# Antibody Fv mutants against a Lentilactobacillus CSD domain-containing protein

The target was a CSD domain-containing protein from Lentilactobacillus.

Target sequence: MLYGKVKTYNAKNGFGFISQDRGDDLFFFKNAFHGEDYAKIVPGVRVGYVVVEGQKGPQAAKGKLLPKRVNNCIQNGIFVEYNY

Starting Fv, numbered sequentially along each chain: VH: QVQLVESGGGVVRPGRSLRLSCAASGFTSNNASKNWVRQAPGKGLEWVAYIGALGTTKYYRDSVKGRFTISRDDSKNTLYLQMNSLRTEDTAVYYCARSNWKYDEETGGPQAREVWGLGTTVTVSS VL: DIVMTQSPLSLSVTPGEPASISCRSSQSLLNSDGNTFLDWYLQKPGHSPQLLIYLVSNRASGVPDRFSGSGSGTEYTLKISRVEAEDVGVYYCMQSTTNTPTFGQGTKLEIK

Predicted structure:
């Protein structure tokens, strides 16, 4: 499974781009996500996915919205938040 | 800018073979689906063959199945169409087309990008 | 294969006037994922085709906003709000909802 963040999402047309942790931006249709998940698609949300061949090039499939991981790392009294 | 240039067309007799090439310049990525589309003289567009961005999925129009093979060489940024057992009805200008989704800074979102070559002419006649 | 039927096959338009081209498919172009892969192309005289509209109504980059697409099911329309001289050529609708894309016959647009 690959990981990234939603970069853009056009809710009217139901498609967007993922900023991948590695590689170029990856296109997705909202239908890459299941159930109520695609109602929660907004820029900045972390996602897991696989790459498949689409009609107009590669696109995401089997999309999962990922919860934000919070790691408490205290340095000089400052909390730090990490994402996948 | 991306440019596609087809080559390998010519005049041949029925039953012979030709191999078309489509060389891409200005690309650094094979992140696209690729198609061959043909146009007979004075006629409309006709889709011929498809190869996916991952190179694992290929489709052909029924009239060319078993005779034509689409392939690619990623190290050369080149798409191929091997055309065997050519028939007079295969006479056309052959275009290659590259399609992908691209982030467009102007609109702030995904856009379909599609680039076509200039075409190469195949004439099959007795 | 899905048959795409365009109307009219030829259109002569006074500059500045609107134009409308329709495209009918032999079956619905809505796929199981809820997407409709209906595109419009323009082939200017002596040139390769160029993408105008994708997914029914989305303009490709660089396409003027006087071009618009609409439709659903089996009926689709390309409209040009004010025809300009650079719009001459042959317009094609194309479906890629199936694994075997098919084009309409083309509509030749000319200036009066």
């Amino acid at each position: 499974m690959l990981y990234g963040k939603v970069k853009t999402y056009n809710a009217k047309n139901g498609f967007g781009f993922i900023s991948q942790d590695r590689g170029d931006d990856l296109f997705f249709f909202k239908n890459a996500f299941h159930g109520e998940d695609y109602a929660k698609i907004v820029p900045g949300v972390r996602v897991g996915y696989v790459v498949v061949e689409g009609q107009k090039g590669p696109q995401a499939a089997k999309g999962k919205l990922l919860p934000k991981r919070v790691n408490n790392c205290i340095q000089n009294g400052i909390f730090v938040e990490y994402n996948y | 800018q991306v440019q596609l240039v087809e080559s390998g067309g010519g005049v041949v007799r029925p039953g012979r073979s030709l191999r078309l090439s489509c060389a891409a310049s200005g690309f650094t990525s094979n992140n696209a689906s690729k198609n061959w589309v043909r146009q007979a003289p004075g006629k409309g567009l006709e889709w011929v063959a498809y190869i996916g961005a991952l190179g694992t999925t290929k489709y052909y129009r029924d009239s060319v199945k078993g005779r034509f093979t689409i392939s690619r060489d990623d190290s050369k940024n080149t798409l191929y169409l091997q055309m065997n057992s050519l028939r007079t009805e295969d006479t056309a200008v052959y275009y290659c087309a590259r399609s992908n989704w691209k982030y467009d800074e102007e609109t702030g979102g995904p856009q379909a990008r599609e680039v076509w070559g200039l075409g190469t002419t195949v004439t099959v006649s007795s | 294969d899905i048959v795409m039927t365009q109307s009219p096959l030829s259109l002569s338009v006074t500059p500045g006037e609107p134009a409308s081209i329709s495209c009918r498919s032999s079956q619905s172009l809505l796929n199981s994922d809820g997407n409709t892969f209906l595109d419009w192309y323009l082939q200017k005289p002596g040139h390769s085709p160029q993408l105008l509209i994708y997914l029914v109504s989305n303009r490709a980059s660089g396409v003027p906003d006087r071009f618009s697409g609409s439709g659903s099911g089996t009926e689709y329309t390309l409209k040009i709000s004010r025809v300009e001289a650079e719009d001459v050529g042959v317009y094609y609708c194309m479906q890629s909802t199936t694994n075997t894309p098919t084009f309409g016959q083309g509509t030749k647009l000319e200036i009066k």

All structures and all effects on binding came from computation, and none was measured.

## 1. Heavy A53R

Heavy A53, which rested against target G57 and P58, was changed to arginine. The mutant ranked lower than the starting design. Its placement on the target was uncertain, but a long, charged side chain probably fitted poorly so close to the target loop.

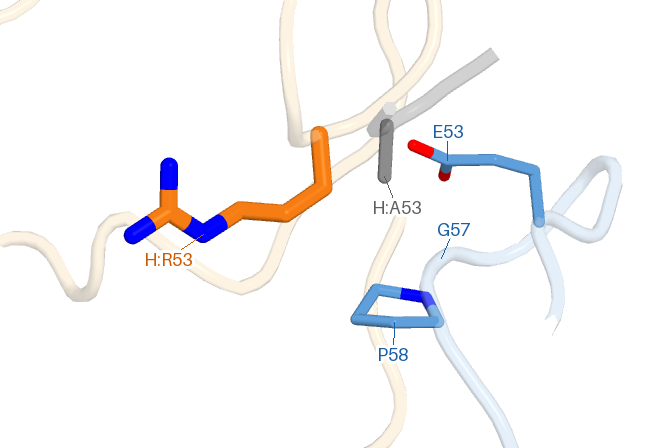
Heavy A53R, with the old side chain in gray, the new one in orange and target E53, G57 and P58 in blue. Throughout, dashed lines are the polar contacts of just the one model drawn; the description keeps to bonds found in a majority of the models.

## 2. Heavy G52S, G108E and P110L

Heavy G52 and G108 only grazed target E53 and T8, respectively, while heavy P110 lay on target F15, G16, F17 and F27. Changing all three was computed to be unfavorable. No reliable pose emerged. Replacing two glycines and a proline may have reshaped the binder's loops.

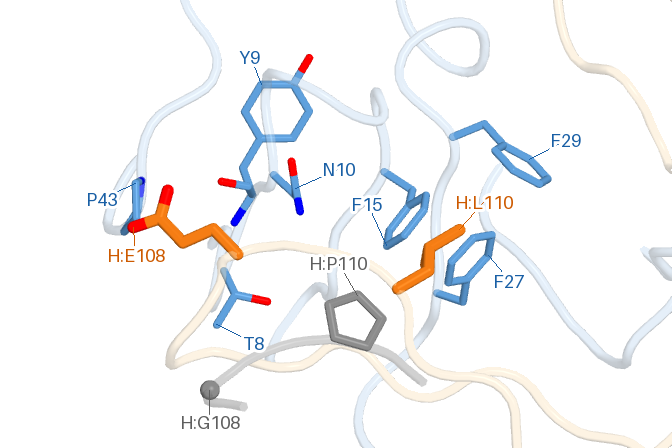
Heavy P110L and G108E, overlaid on the earlier design's pose, with target T8, N10, F15, F27 and F29.

## 3. Heavy N100S, K102V and Y103L

All three changes fell in CDR-H3. Heavy N100 shared a backbone hydrogen bond with target K56, heavy K102 brushed target F17, and heavy Y103 covered target K7, T8 and F17. The mutant came out ahead in the prediction and became the current lead.

Heavy L103 and V102 kept their predecessors' contacts, while S100 only skimmed target K56. Heavy S33 and A112 gained packing against target K56, and heavy W101 against target F29, although hydrogen bonds to target G57 and E53 were lost. Smaller side chains may have let the loop settle more closely, but this mutant did not separate their effects.

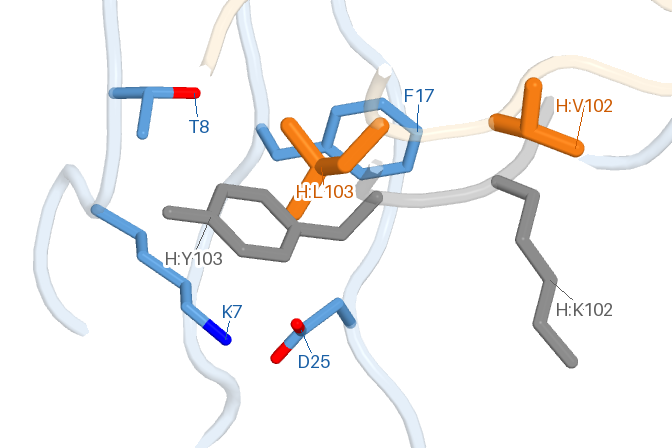
Heavy Y103L and K102V with target K7, T8, F17 and D25.

## 4. Heavy S33Y and L103Y, light L55I

Heavy S33 hydrogen-bonded to the backbone of target Q55 and touched K56. Heavy L103 sat on target K7, T8 and F17, and light L55 on target F15 and F29. Replacing them produced a large predicted loss against the current lead. The complex could not be modelled with confidence; one plausible cause was a tyrosine ring crowding the target loop where serine had fitted.

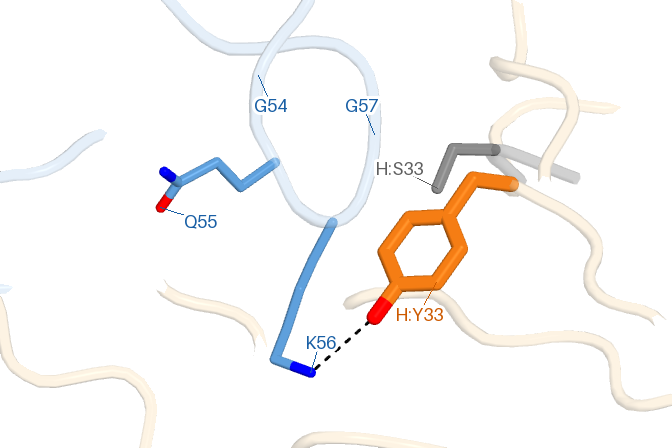
Heavy S33Y with target G54, Q55, K56 and G57.

## 5. Heavy L103M and P110W

Both changes faced the target's strands, where heavy L103 contacted target K7, T8 and F17, and heavy P110 contacted target F15, G16 and F17. The pair was predicted to destabilize the complex severely. No dependable contacts could be read, though tryptophan may have been too bulky for the place of a compact proline.

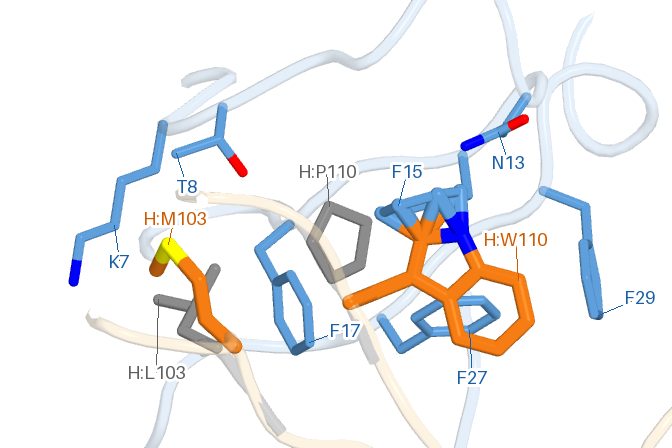
Heavy P110W and L103M with target K7, T8, F15, F17 and F27.

## 6. Heavy S33D, A53H and T57H

Before these changes, heavy S33 engaged target Q55 and K56, heavy A53 touched target P58, and heavy T57 hydrogen-bonded to target E53. The mutant ranked far lower than the current lead. Its pose was unresolved. Two added rings and a carboxylate near backbone carbonyls could each have disturbed this close fit.

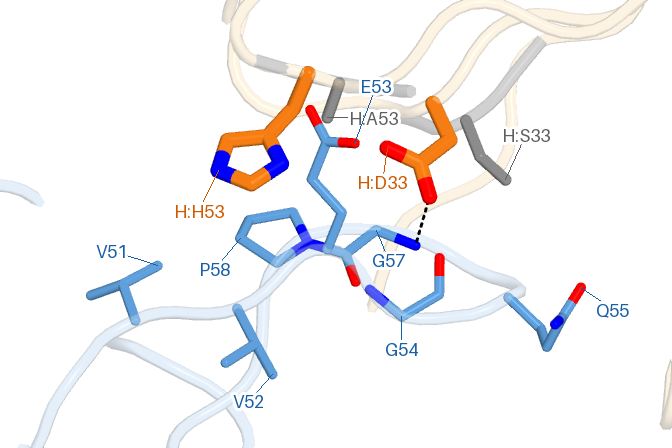
Heavy S33D and A53H with target E53, G54, Q55, G57 and P58.

## 7. Heavy G109E

Heavy G109, a CDR-H3 residue with no persistent target contact, was changed to glutamate. This was computed to be favorable and was carried forward. The new side chain hydrogen-bonded to target N10, while heavy G55 lost its backbone bond to target E53. Glutamate probably helped by reaching a polar partner that glycine could not.

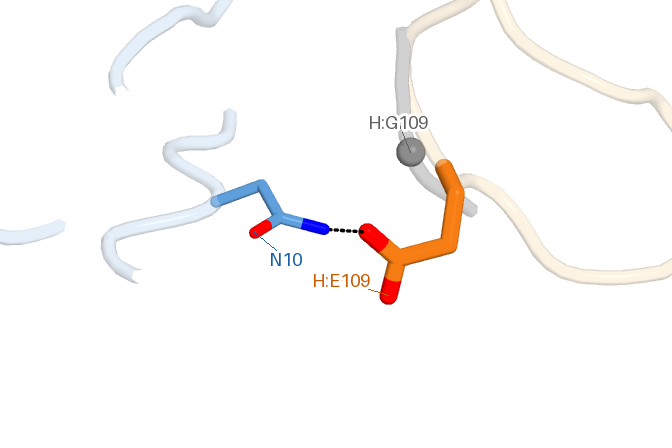
Heavy G109E with target N10.

## 8. Heavy A53T, S99G and V102Y

In the current lead, heavy A53 touched target P58 and bonded through its backbone to target E53. Heavy S99 lay against target K56, and heavy V102 grazed target F17. The triple mutant came out far behind in the prediction, without a trustworthy pose. Crowding by the branched threonine or the tyrosine was possible, as was weaker support for target K56.

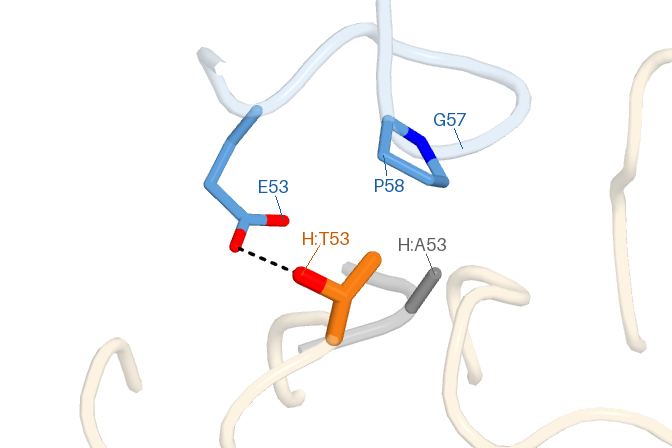
Heavy A53T with target E53, G57 and P58.

## 9. Heavy L54F, light P101Y

Heavy L54 met target E53 through packing and a backbone hydrogen bond, whereas light P101 had no consistent contact. The two changes were predicted to stabilize the complex, and both entered the current lead.

Heavy F54 kept the contacts with target E53 and also reached V51 and P58. The backbones of heavy G55, T56 and T57 regained bonds to target E53. Light Y101 only brushed target Q55, so the broader nonpolar contact of phenylalanine seemed the likelier explanation, though the pair alone could not establish it.

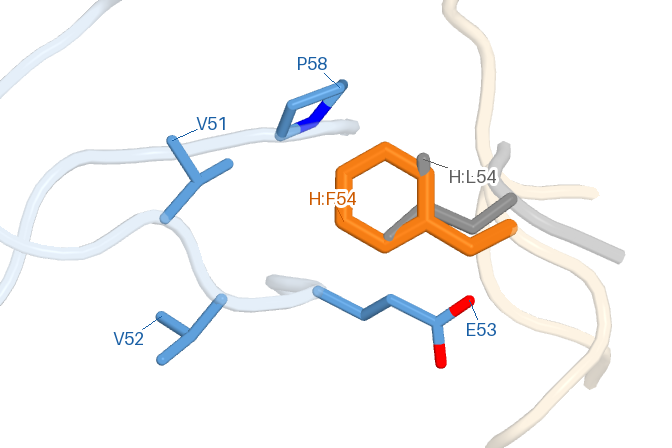
Heavy L54F with target V51, V52, E53 and P58.

## 10. Heavy S100G, light N35V

In the current lead, heavy S100 shared a backbone hydrogen bond with target K56, and light N35 leaned on target F29. Changing both gave a predicted loss. Light V35 touched target F29 and N31, but heavy G100 retained only marginal contact with target K56. Glycine may have loosened CDR-H3 at a cost that the added packing did not repay.

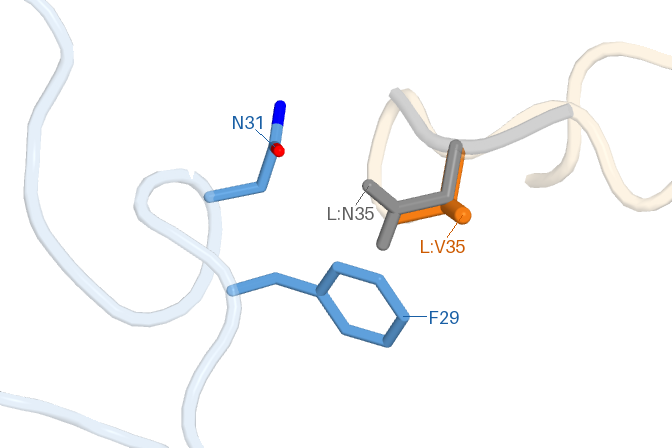
Light N35V with target F29 and N31.

## 11. Light S96I

Light S96 in CDR-L3, whose backbone hydrogen-bonded to target Q55, was changed to isoleucine. The mutant ranked lower. Packing against target Q55 replaced the bond, and among other shifts heavy W101 lost its backbone bond to target K56 and its contact with G57. The larger, nonpolar side chain probably nudged the target loop away from its polar partners.

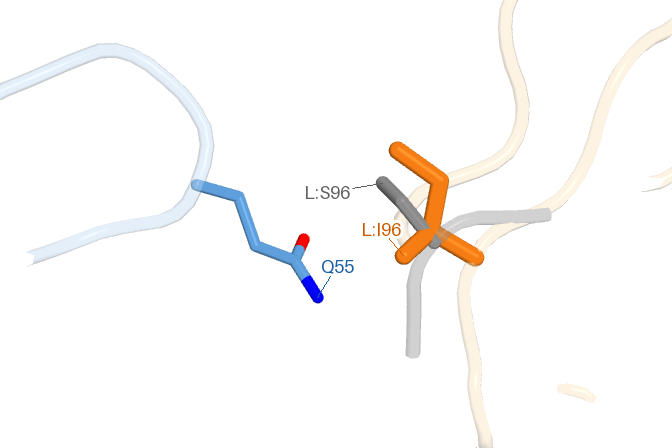
Light S96I with target Q55.

## 12. Heavy Y50L

Leucine replaced heavy Y50, which hydrogen-bonded to the backbone of target G54. The prediction was essentially unchanged, and the current lead was kept. Heavy L50 made no lasting target contact. Other contacts were traded, including a new hydrogen bond from light Y101 to target Q55, suggesting that the original bond was dispensable or readily compensated.

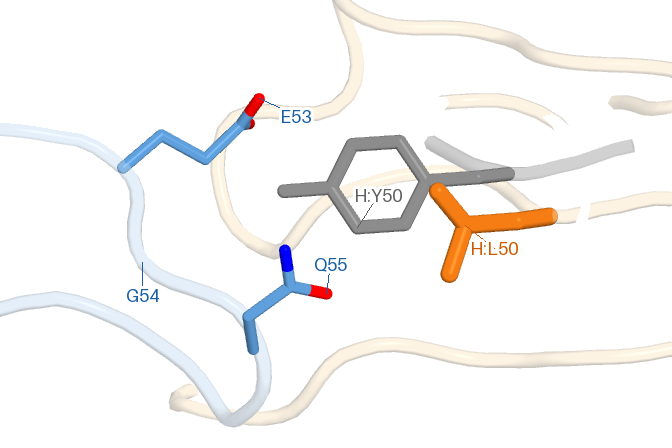
Heavy Y50L with target E53, G54 and Q55.

## 13. Heavy F54L

Heavy F54, in contact with target V51, E53 and P58, was returned to leucine. The reversion was computed to be unfavorable. Leucine kept the packing and backbone bond with target E53 but no longer reached V51 or P58. Because light Y101 remained, this isolated a predicted benefit of phenylalanine, probably from covering that nonpolar patch.

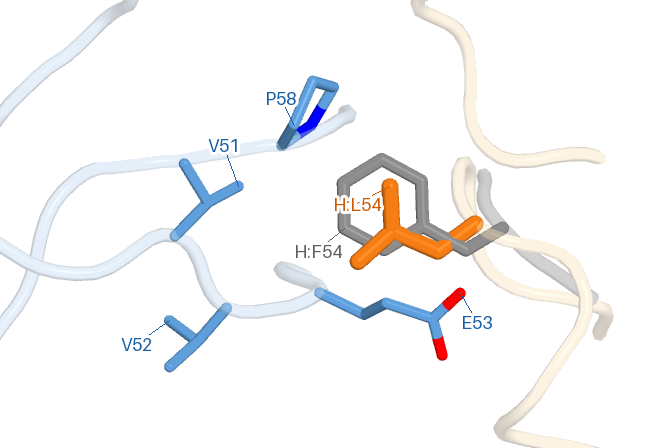
Heavy F54L with target V51, V52, E53 and P58.

## 14. Heavy L103Y

Heavy L103, lying across target K7, T8 and F17, was returned to tyrosine. This mutant came out behind in the prediction. Tyrosine touched the same residues, and heavy P110 even gained contact with target F27. The comparison favored leucine, but the contacts did not explain why.

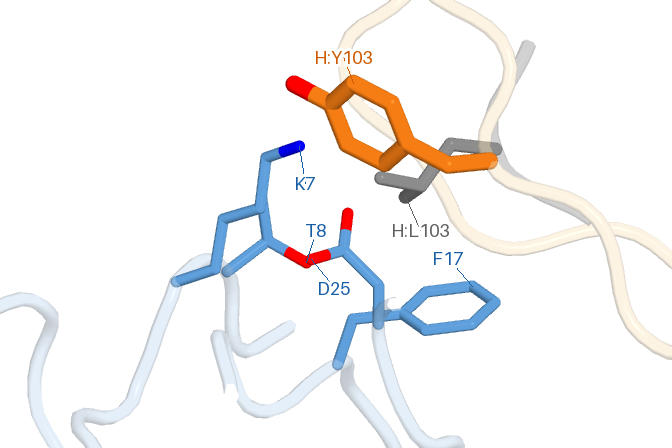
Heavy L103Y with target K7, T8, F17 and D25.

## 15. Heavy S33H and Y50R

Heavy S33 bonded to the backbone of target Q55 and touched K56, while heavy Y50 bonded to the backbone of target G54. Together the changes were predicted to destabilize the complex greatly.

Heavy H33 bonded to the backbones of target E53, G54 and G57, and heavy R50 found no stable partner on the target. Meanwhile, heavy F54, G55 and T56 lost their backbone bonds to target E53. Histidine may have wedged the target loop away from CDR-H2, although a penalty from arginine's charge could not be excluded.

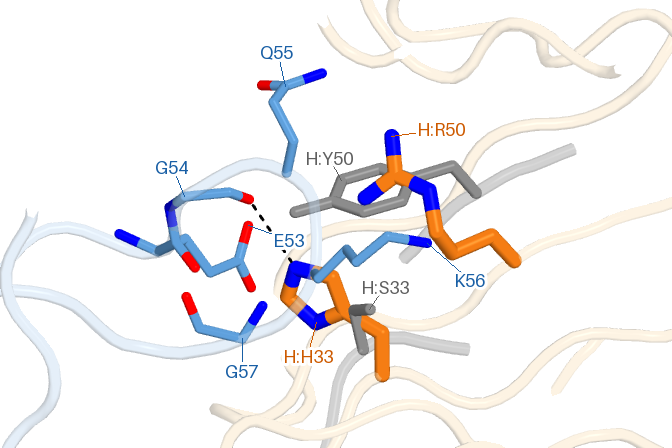
Heavy S33H and Y50R with target E53, G54, Q55, K56 and G57.

## 16. Heavy G52K, A53S and S100N

Heavy G52 grazed target E53, heavy A53 rested on target G57 and P58, and heavy S100 shared a backbone bond with target K56. The mutant ranked far lower than the current lead.

Heavy K52 packed against target E53, and heavy S53 and S99 hydrogen-bonded to target E53 and K56, respectively. However, bonds to the target from heavy Y50, G55 and T56 disappeared, and heavy N100 scarcely met target K56. The new polar contacts apparently displaced a better arrangement, though no single change could be blamed.

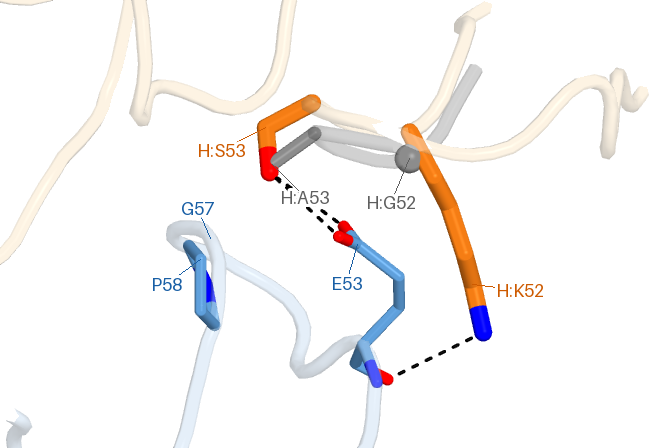
Heavy A53S and G52K with target E53, G57 and P58.

## Final design and predicted preferences

Mutant 9 was the best design overall and ranked far higher than the start in the prediction. It carried heavy L54F, N100S, K102V, Y103L and G109E with light P101Y, and its interface was modelled with confidence.

Final sequence: VH: QVQLVESGGGVVRPGRSLRLSCAASGFTSNNASKNWVRQAPGKGLEWVAYIGAFGTTKYYRDSVKGRFTISRDDSKNTLYLQMNSLRTEDTAVYYCARSSWVLDEETGEPQAREVWGLGTTVTVSS VL: DIVMTQSPLSLSVTPGEPASISCRSSQSLLNSDGNTFLDWYLQKPGHSPQLLIYLVSNRASGVPDRFSGSGSGTEYTLKISRVEAEDVGVYYCMQSTTNTYTFGQGTKLEIK

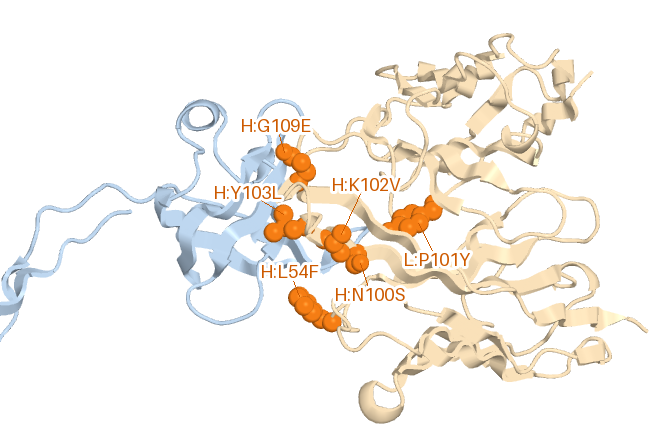
The final complex, with the target in pale blue, the binder in pale orange and side chains that differ from the start as orange spheres.

The predictions favored a binder that closely held the target segment from E53 to P58. Heavy residues 54 to 57 offered backbone and threonine hydrogen bonds to target E53, and an aromatic ring at heavy 54 covered target V51 and P58. Target K56 formed a salt bridge with acidic light D39 and backbone bonds with heavy S100 and W101. Small residues were preferred around this segment: alanine at heavy 53, serine at light 96 and, on the evidence of combined changes only, serine at heavy 33. Heavy 50 accepted either tyrosine or leucine.

On the target's aromatic face of F15, F17, F27 and F29, the favored design presented nonpolar side chains: heavy W101, L103 and P110, and light F37 and L55. Of these positions, only heavy 103 was tested alone, and leucine ranked higher than tyrosine. Nearby, glutamate at heavy 109 gave a predicted gain and reached target N10.

The predictions argued against added bulk at heavy 33, heavy 53 and light 96, and more tentatively against replacing heavy G52 or P110 or placing glycine at heavy 99 or 100. Extra contacts generally did not help when they came at the expense of several hydrogen bonds to the target's E53 to K56 stretch.